Substitutions in a minibinder against a bacterial pentapeptide repeat protein

The target was a pentapeptide repeat-containing protein from bacteria.

Target sequence: MDQADFLDDPIFHHLRNNNVEKFSQEMMRRGKVVLEGANFRGVDFQAFPLDTLFLKACYLRDANLRGCDIRHWDLEGSSIHHARIGGTYFPDDVEPDELMMSHTLGTRIRARLNHRVVVGATRKKPAEGA

Starting minibinder: GLTARQVLDKIFKAAGLPHGEEIRVEGVSKDLLRLFLKNIKAAQKSEEFKEAKALADTLSPSDKAAVLQEVDTYFADLIARIEKEIA

In silico complex, binder last:
Amino acid sequence: MDQADFLDDPIFHHLRNNNVEKFSQEMMRRGKVVLEGANFRGVDFQAFPLDTLFLKACYLRDANLRGCDIRHWDLEGSSIHHARIGGTYFPDDVEPDELMMSHTLGTRIRARLNHRVVVGATRKKPAEGA
Amino acid sequence: GLTARQVLDKIFKAAGLPHGEEIRVEGVSKDLLRLFLKNIKAAQKSEEFKEAKALADTLSPSDKAAVLQEVDTYFADLIARIEKEIA
């Protein structure tokens, strides 16, 4: 298992402690929050307002993502092993087979179409995934 | 600089593999396992994986050897277990 990163961010704490009220208060104050590389194993996202929360490369094993709209998240490097994903809206850049592999086997997702960032920087052309 | 553990984590991330967790392949569909095997072999040839492995050069000789041995052992064991399940 990847070691969990500690994030010195109140939003990280509120998510892990299932504190929707404090989460909502902090999000209203900040507007947009990006969290990267954090361990959210077993976290229940279903009740949280996620539209301005952006996760990147997070560990989501056993998390409850049922019915969540996470199309704006960056799942590259994330694992959704045994997560509850009924009705979840996933980002367009993740192939269904990658989702199934991560869900079943615990692999880290490899998003083939994360080229917008690279193309916008004009340093490398997008390439077919390995 | 990076520690041996950090280098290992980067290598496993580059291959799309968890570090510190065993992947269980028993009972998984053969079609999914064939795709997984294909992805593992492709990842080993990728520039991202090669760059991650090259970070081992920043470690002491003994740490480099230990890191690369752990990677080789993990991949060999995983591939063998997958091949056994799809045979």
């Amino acid at each position: 298992m990847d070691q969990a990163d500690f994030l010195d961010d109140p939003i990280f704490h509120h998510l892990r402690n299932n504190n929707v009220e404090k989460f909502s208060q902090e999000m209203m104050r900040r507007g947009k929050v990006v969290l990267e590389g954090a361990n959210f194993r077993g976290v229940d996202f279903q009740a949280f307002p996620l539209d301005t929360l952006f996760l990147k490369a997070c560990y989501l094993r056993d998390a409850n993502l049922r019915g969540c709209d996470i199309r704006h998240w960056d799942l590259e490097g994330s694992s959704i092993h045994h997560a509850r994903i009924g009705g979840t809206y996933f980002p367009d850049d993740v192939e269904p087979d990658e989702l199934m592999m991560s869900h079943t086997l615990g692999t880290r997702i490899r998003a083939r179409l994360n080229h917008r960032v690279v193309v916008g920087a004009t340093r490398k052309k997008p390439a077919e995934g390995a | 600089g990076l520690t041996a553990r950090q280098v290992l984590d980067k290598i496993f991330k580059a291959a799309g593999l968890p570090h510190g967790e065993e992947i269980r392949v028993e009972g998984v569909s053969k079609d999914l396992l064939r795709l997984f095997l294909k992805n593992i072999k492709a990842a080993q040839k990728s520039e991202e994986f090669k760059e991650a492995k090259a970070l081992a050069d920043t470690l002491s000789p003994s740490d480099k050897a230990a890191v690369l041995q752990e990677v080789d052992t993990y991949f060999a064991d995983l591939i063998a277990r997958i091949e056994k399940e799809i045979a």

Every structure described here, and every gain, loss or tie, is a computational estimate rather than a measurement.

With E21D+F36W in place, the target was predicted to be engaged far worse than by the starting design, which remained the reference. Binder Glu21, in a loop, had hydrogen-bonded to target Tyr59 and formed a salt bridge with Arg61. Phe36, on the binder's second helix, had rested against target Met101, Leu105 and Thr107. Aspartate has a shorter reach and tryptophan needs more room, so either could have been responsible, but the mutant could not be placed reliably enough to tell.

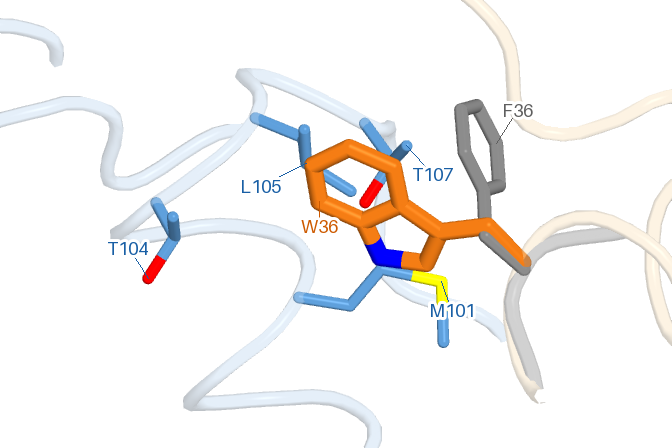
F36W, overlaid on the earlier pose near target Met101, Thr104, Leu105 and Thr107, with the old side chain in gray, the new one in orange and target residues in blue. Only one of the repeated predictions is pictured each time, with dashes for its possible hydrogen bonds; some don't hold up in repeat predictions, and the text doesn't count them.

N39R strengthened predicted binding to the target. Asn39, on the binder's second helix, had only grazed target Glu98 and Met101. Arginine lay against both, formed a salt bridge with Glu98 and hydrogen-bonded to the backbone of target Arg108. Its long stem and charged tip probably bridged a gap that asparagine could not. This mutant became the reference.

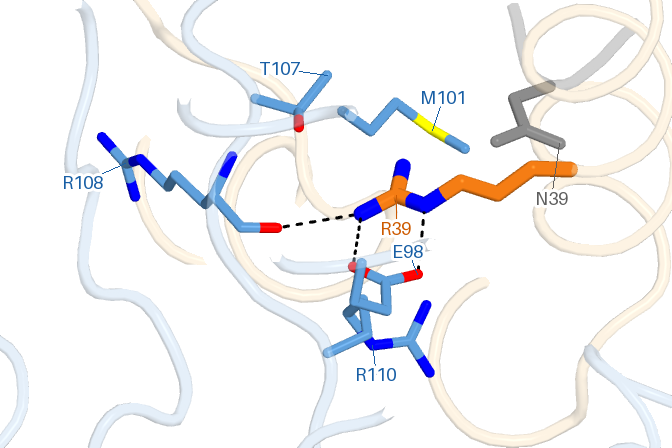
N39R with target Glu98, Met101, Thr107, Arg108 and Arg110.

Once it carried K13Y, the binder was expected to bind about as before. Lys13, on the binder's first helix, had leaned on target Arg108, putting like charges close together. Tyrosine removed that pairing, kept the contact and also reached target Gly77. The tie suggested that the repulsion had cost little, and the reference kept its lysine.

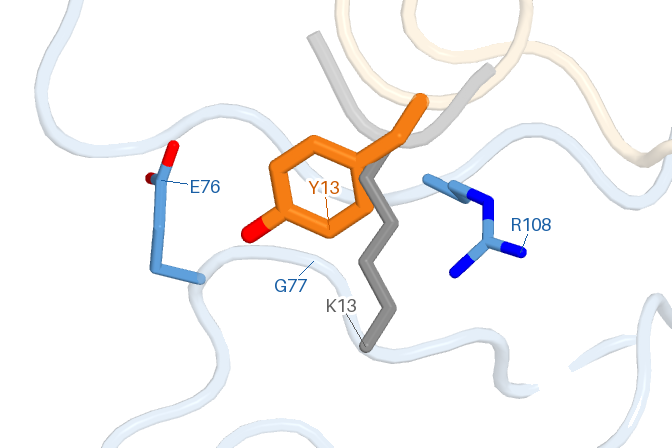
K13Y with target Glu76, Gly77 and Arg108.

The L17D+L32E mutant was classed as strongly affinity-reducing in the predictions and was dropped. Binder Leu17, in the loop, had lightly touched target Thr107 and Arg108, while Leu32 on the second helix had nestled among target Met100, Met101, Thr104 and Leu105. No dependable pose emerged for the mutant. Burying a charge in that largely nonpolar patch would be costly, although the aspartate may have contributed too.

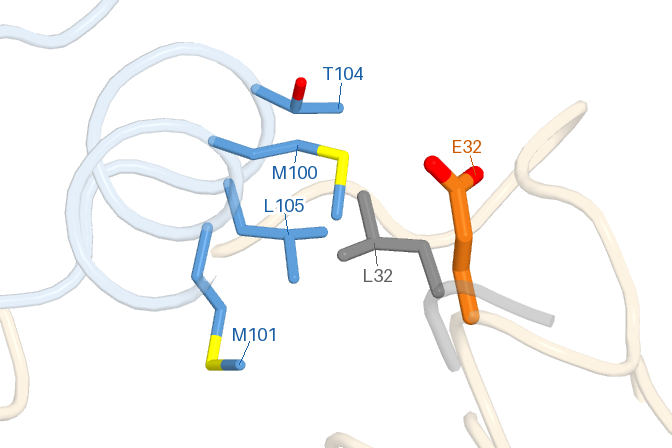
L32E, overlaid on the earlier pose near target Met100, Met101, Thr104 and Leu105.

Once A15V+E21V was made, the binder was predicted to grip the target more loosely than the reference did, and the pair was discarded. Binder position 15, on the first helix, merely brushed target Arg110 as either alanine or valine. Val21, however, kept no lasting contact, giving up the glutamate's bonds to target Tyr59 and Arg61. That loss seemed the likelier cause, though the two substitutions were not separated.

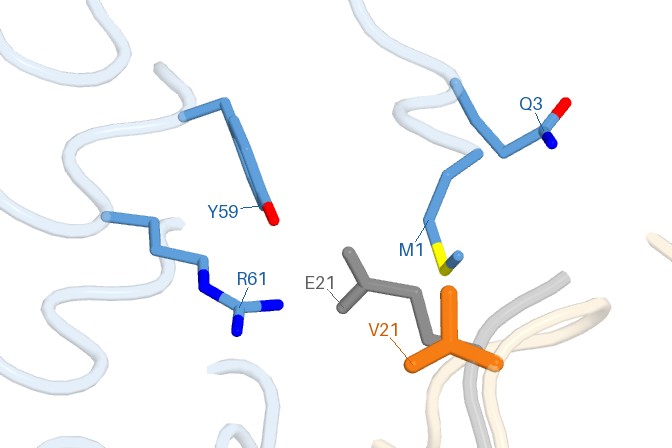
E21V with target Met1, Gln3, Tyr59 and Arg61.

As a result of E21L, predicted affinity decreased. Leucine skimmed target Tyr59 and Arg61 but could offer neither a hydrogen bond nor a charge. Because this substitution came alone, it gave cleaner evidence that the binder benefited from glutamate's polar tip here. Glu21 stayed.

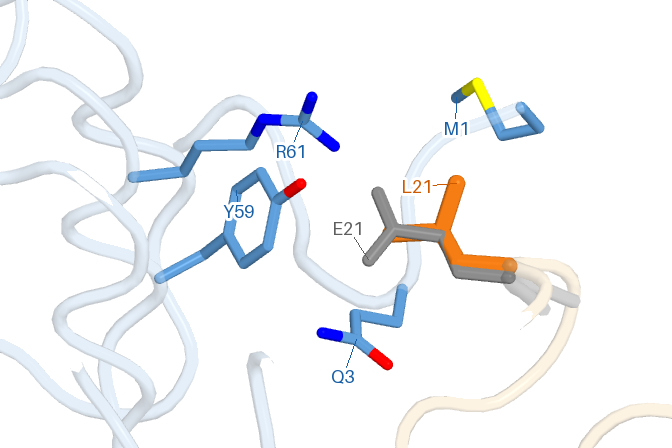
E21L with target Met1, Gln3, Tyr59 and Arg61.

With A43E in place, the modelled binder engaged the target about as well as the reference did. Ala43, on the binder's second helix, had made no persistent contact. Glutamate formed a salt bridge with target Arg110 and touched Leu113, while binder Arg39 lost its close packing against target Glu98. The gain and loss may have cancelled, and exposed salt bridges often add little because water already satisfies both partners. The substitution was not kept.

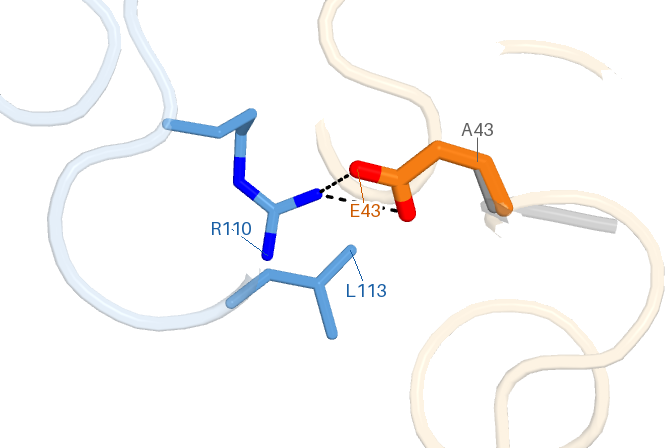
A43E with target Arg110 and Leu113.

L33F greatly weakened predicted binding and was rejected. Binder Leu33, on the second helix, had made only glancing contact with target Leu105, and phenylalanine lost even that. Elsewhere, binder Val28 came away from target Thr104, and binder Arg39 settled against target Arg110. These small changes hardly explained so large a drop, but the ring may have disturbed how the helix sat within the binder.

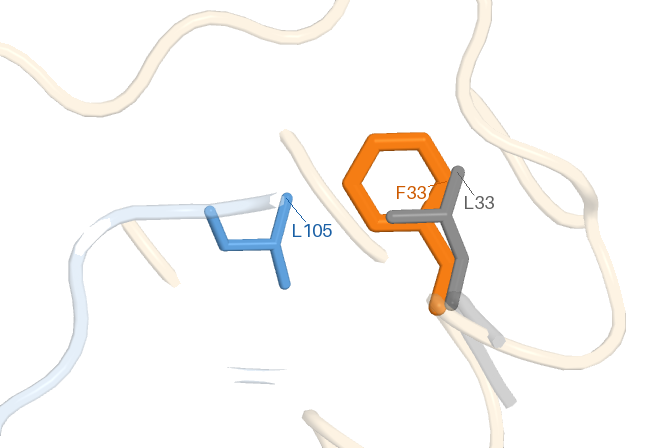
L33F with target Leu105.

Once it carried F12L, the binder was expected to bind the target more loosely. Position 12, on the binder's first helix, only grazed target Arg108 with either side chain, so the contacts offered no explanation. The phenylalanine, which was retained, may have supported the binder's own fold.

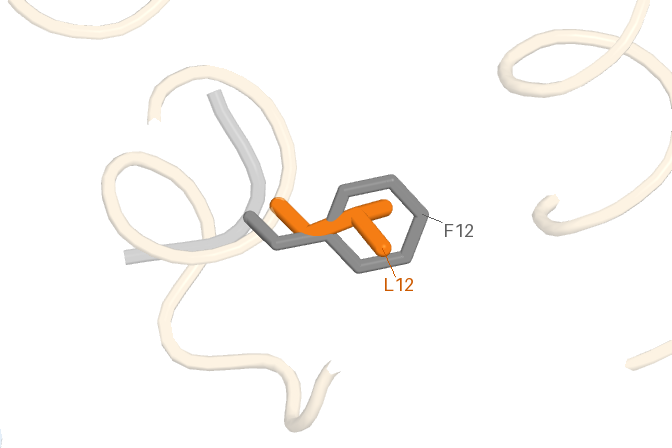
F12L, with no target residue close enough to be drawn.

The G16S+P18F mutant was classed as affinity-enhancing in the predictions. Both positions lay in the binder's loop. Ser16 kept the glycine's backbone hydrogen bond with target Arg108 and added contact with Arg110. Where Pro18 had skimmed target Gly106, Thr107 and Arg108, Phe18 lay against Met1, Tyr59, Ser79 and Arg108.

The pose also shifted. Binder Leu17 and Arg39 closed onto target Thr107, and Arg39 moved near the like-charged target Arg110 while losing its packing against Glu98. Binder Ala14 and Glu48 lost their bonds to Arg110. A better-fitting loop plausibly outweighed those losses, but neither substitution could take the credit alone. Both joined N39R in the new reference.

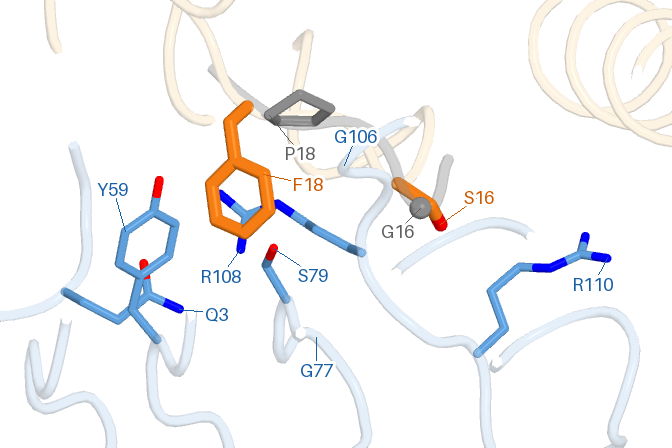
G16S+P18F with target Gln3, Tyr59, Gly77, Ser79, Gly106, Arg108 and Arg110.

Once F18Q was made, the binder was predicted to grip the target about as tightly as the reference did. Glutamine kept contact with target Tyr59 and traded the ring's other contacts for a hydrogen bond to target Gln3, while binder Leu32 eased off target Leu105. An aromatic ring was apparently not essential here, perhaps because a polar bond could compensate. The reference kept Phe18.

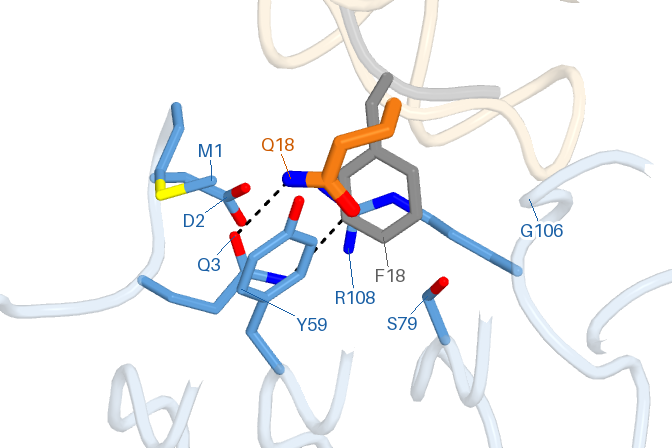
F18Q with target Met1, Asp2, Gln3, Tyr59, Ser79, Gly106 and Arg108.

As a result of L17F+F18L, computed affinity decreased, and the pair was set aside. Binder Phe17 preserved the backbone hydrogen bond to target Arg108 but lost the leucine's packing against Thr107. Binder Leu18 still met target Tyr59 and Arg108, but no longer Met1 or Ser79. The loop had the same residues in swapped order, suggesting that fit mattered more than overall hydrophobicity.

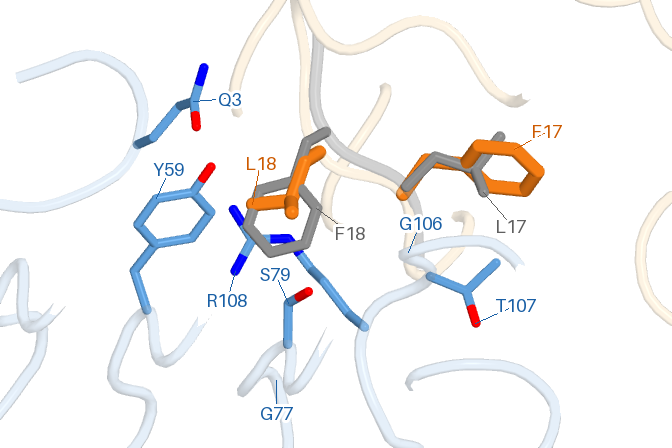
L17F+F18L with target Gln3, Tyr59, Gly77, Ser79, Gly106, Thr107 and Arg108.

With L33F in place, this time alongside Ser16 and Phe18, the target was predicted to be engaged worse than by the reference. Leucine and phenylalanine both just brushed target Leu105, so the contacts again explained little. A loss in both backgrounds hinted that the binder had little room for a ring here, and Leu33 stayed.

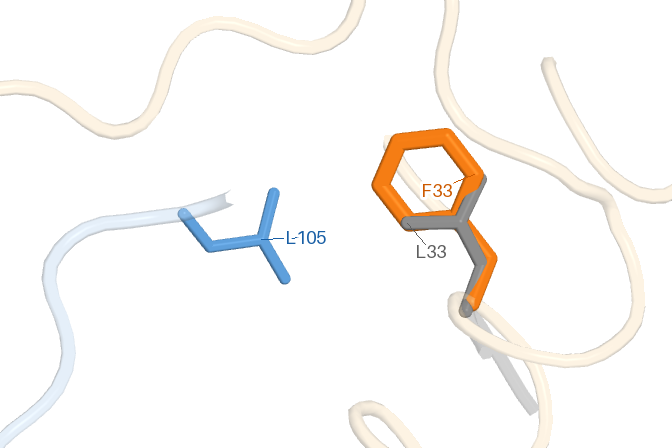
L33F with target Leu105.

K13A+L17Y greatly weakened predicted binding and was not carried forward. Binder Ala13 still touched target Arg108, but lacked the salt bridge that Lys13 made with target Asp2 in the current pose. Binder Tyr17 kept its backbone bond to Arg108, yet both it and binder Arg39 lost their packing against target Thr107. New bonds to target Arg110 from binder Ala13, Ala14, Ser16 and Glu48 did not make up for this. Since Lys13 had been replaceable earlier, the ring at position 17 was the stronger suspect, though it was not tested alone.

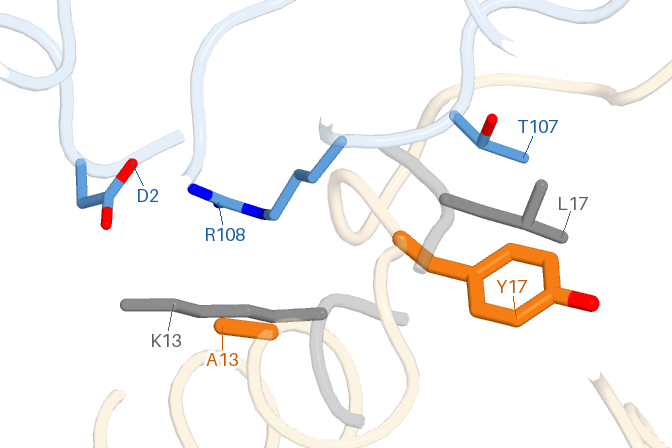
K13A+L17Y with target Asp2, Thr107 and Arg108.

Once it carried K13E, the binder was expected to bind much as before. Glutamate still lay against target Arg108 and removed the like-charge pairing there, but it replaced the salt bridge with target Asp2 by another like-charge pairing. Between an acidic and a basic neighbor, either charge at binder position 13 probably gained about as much as it lost. The reference was unchanged.

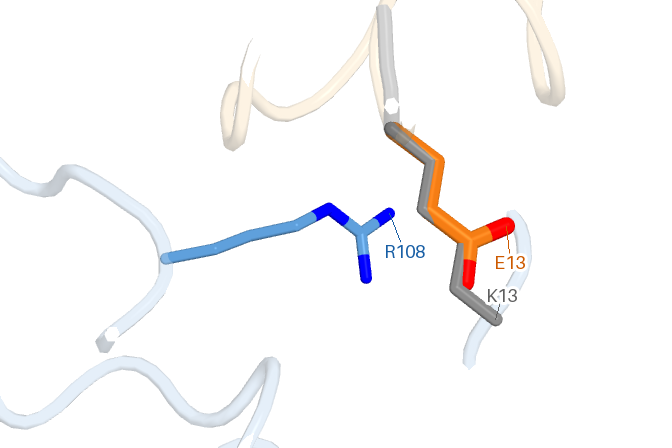
K13E with target Arg108, the old binder overlaid on the new pose.

The F18D+V28W mutant was classed as strongly affinity-reducing in the predictions and was dropped. Binder Asp18 formed salt bridges with target Arg61 and Arg108, but sat near the acidic Asp2 and gave up contact with Met1, Tyr59 and Ser79. Binder Glu21 also lost its packing against Tyr59, turning toward target Arg41 and Arg61. Trp28, in the binder's loop, touched target Thr104 and Leu105 as valine had. Lost contact with Tyr59 or the tryptophan's bulk could have been the cause, and the new salt bridges did not rescue the design.

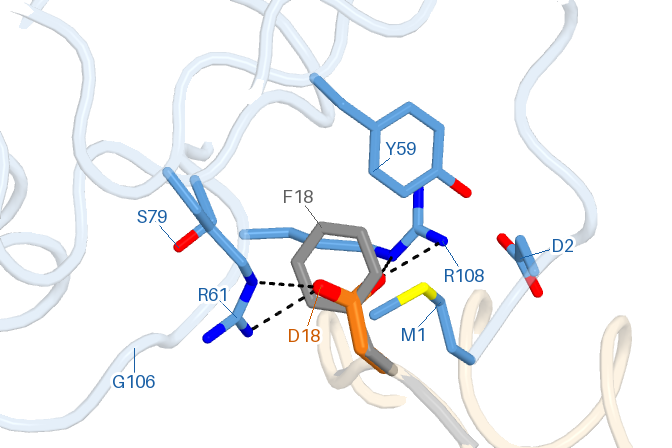
F18D with target Met1, Asp2, Tyr59, Arg61, Ser79, Gly106 and Arg108.

Once L32M was made, the modelled binder gripped the target about as tightly as the reference did. Methionine occupied the same site among target Met100, Met101, Thr104 and Leu105. The patch seemed content with another nonpolar side chain of similar size, and Leu32 was retained.

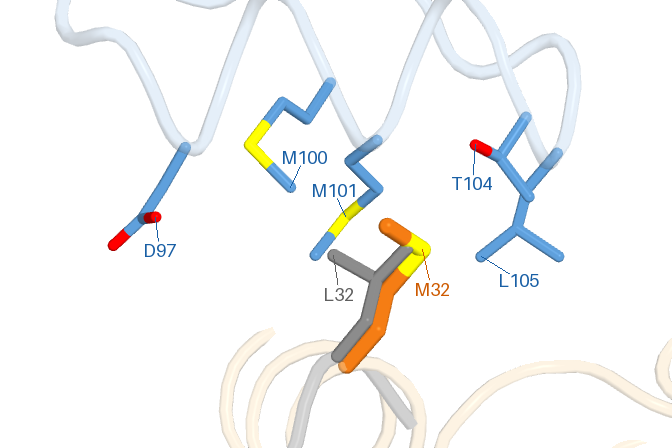
L32M with target Asp97, Met100, Met101, Thr104 and Leu105.

As a result of S16Y, predicted affinity held. Binder Tyr16 kept the backbone hydrogen bond with target Arg108, lay along Glu76, Arg108, Ile109 and Arg110, and hydrogen-bonded to Glu76. The contacts did not explain why this broader footprint brought no clear gain, and Ser16 stayed.

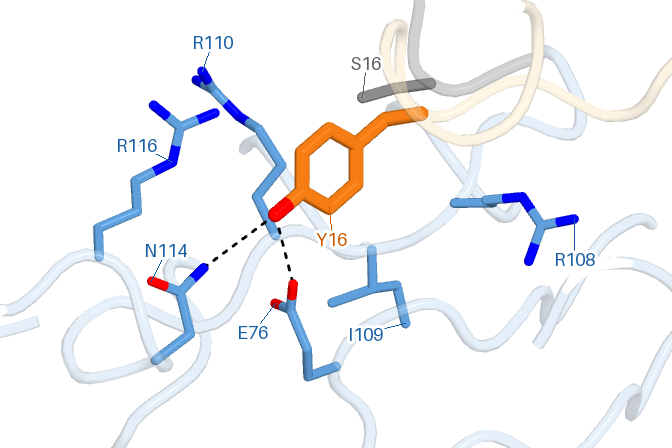
S16Y with target Glu76, Arg108, Ile109, Arg110, Asn114 and Arg116.

The best design overall was therefore G16S+P18F+N39R, which was predicted to bind far better than the starting minibinder.

Final sequence: GLTARQVLDKIFKAASLFHGEEIRVEGVSKDLLRLFLKRIKAAQKSEEFKEAKALADTLSPSDKAAVLQEVDTYFADLIARIEKEIA

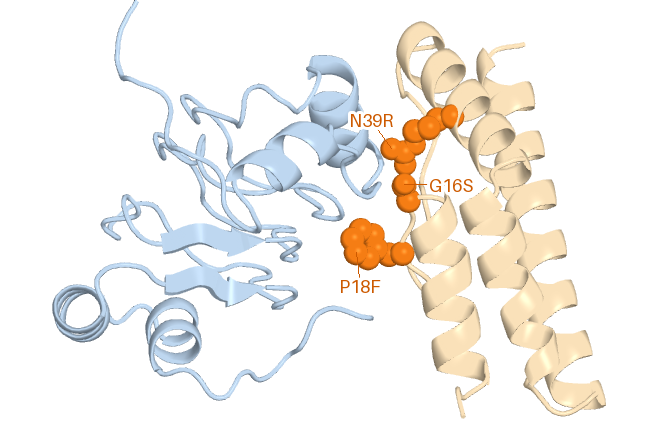
The final complex, with the target in pale blue, the binder in pale orange and the side chains that differ from the start as orange spheres.

Against this target, the predictions favored nonpolar cover for the helical patch around Met100, Met101, Thr104 and Leu105. Binder Ile23, Val28, Leu32 and Phe36 supplied it, with methionine equally acceptable at position 32. At the edge of that patch, they favored arginine at binder position 39, long enough to reach both target Glu98 and the backbone of Arg108.

In the binder's loop, they favored backbone hydrogen bonds from positions 16 and 17 to target Arg108, with Leu17 against Thr107. Serine or tyrosine served at position 16, and phenylalanine or glutamine at 18, next to target Tyr59. Position 21 did best with glutamate, which still hydrogen-bonded to Tyr59 in the final model, although its salt bridge with Arg61 was no longer evident. Binder position 13 tolerated tyrosine or either charge.

The predictions argued against a nonpolar residue at binder position 21, phenylalanine at 33 and trimming Phe12 to leucine. Acids at 17, 18 or 32, rings at 17 and tryptophan at 28 or 36 also warranted caution, though each appeared only in a double mutant. Extra contacts with target Arg110 or Glu76 were not by themselves enough to improve predicted binding.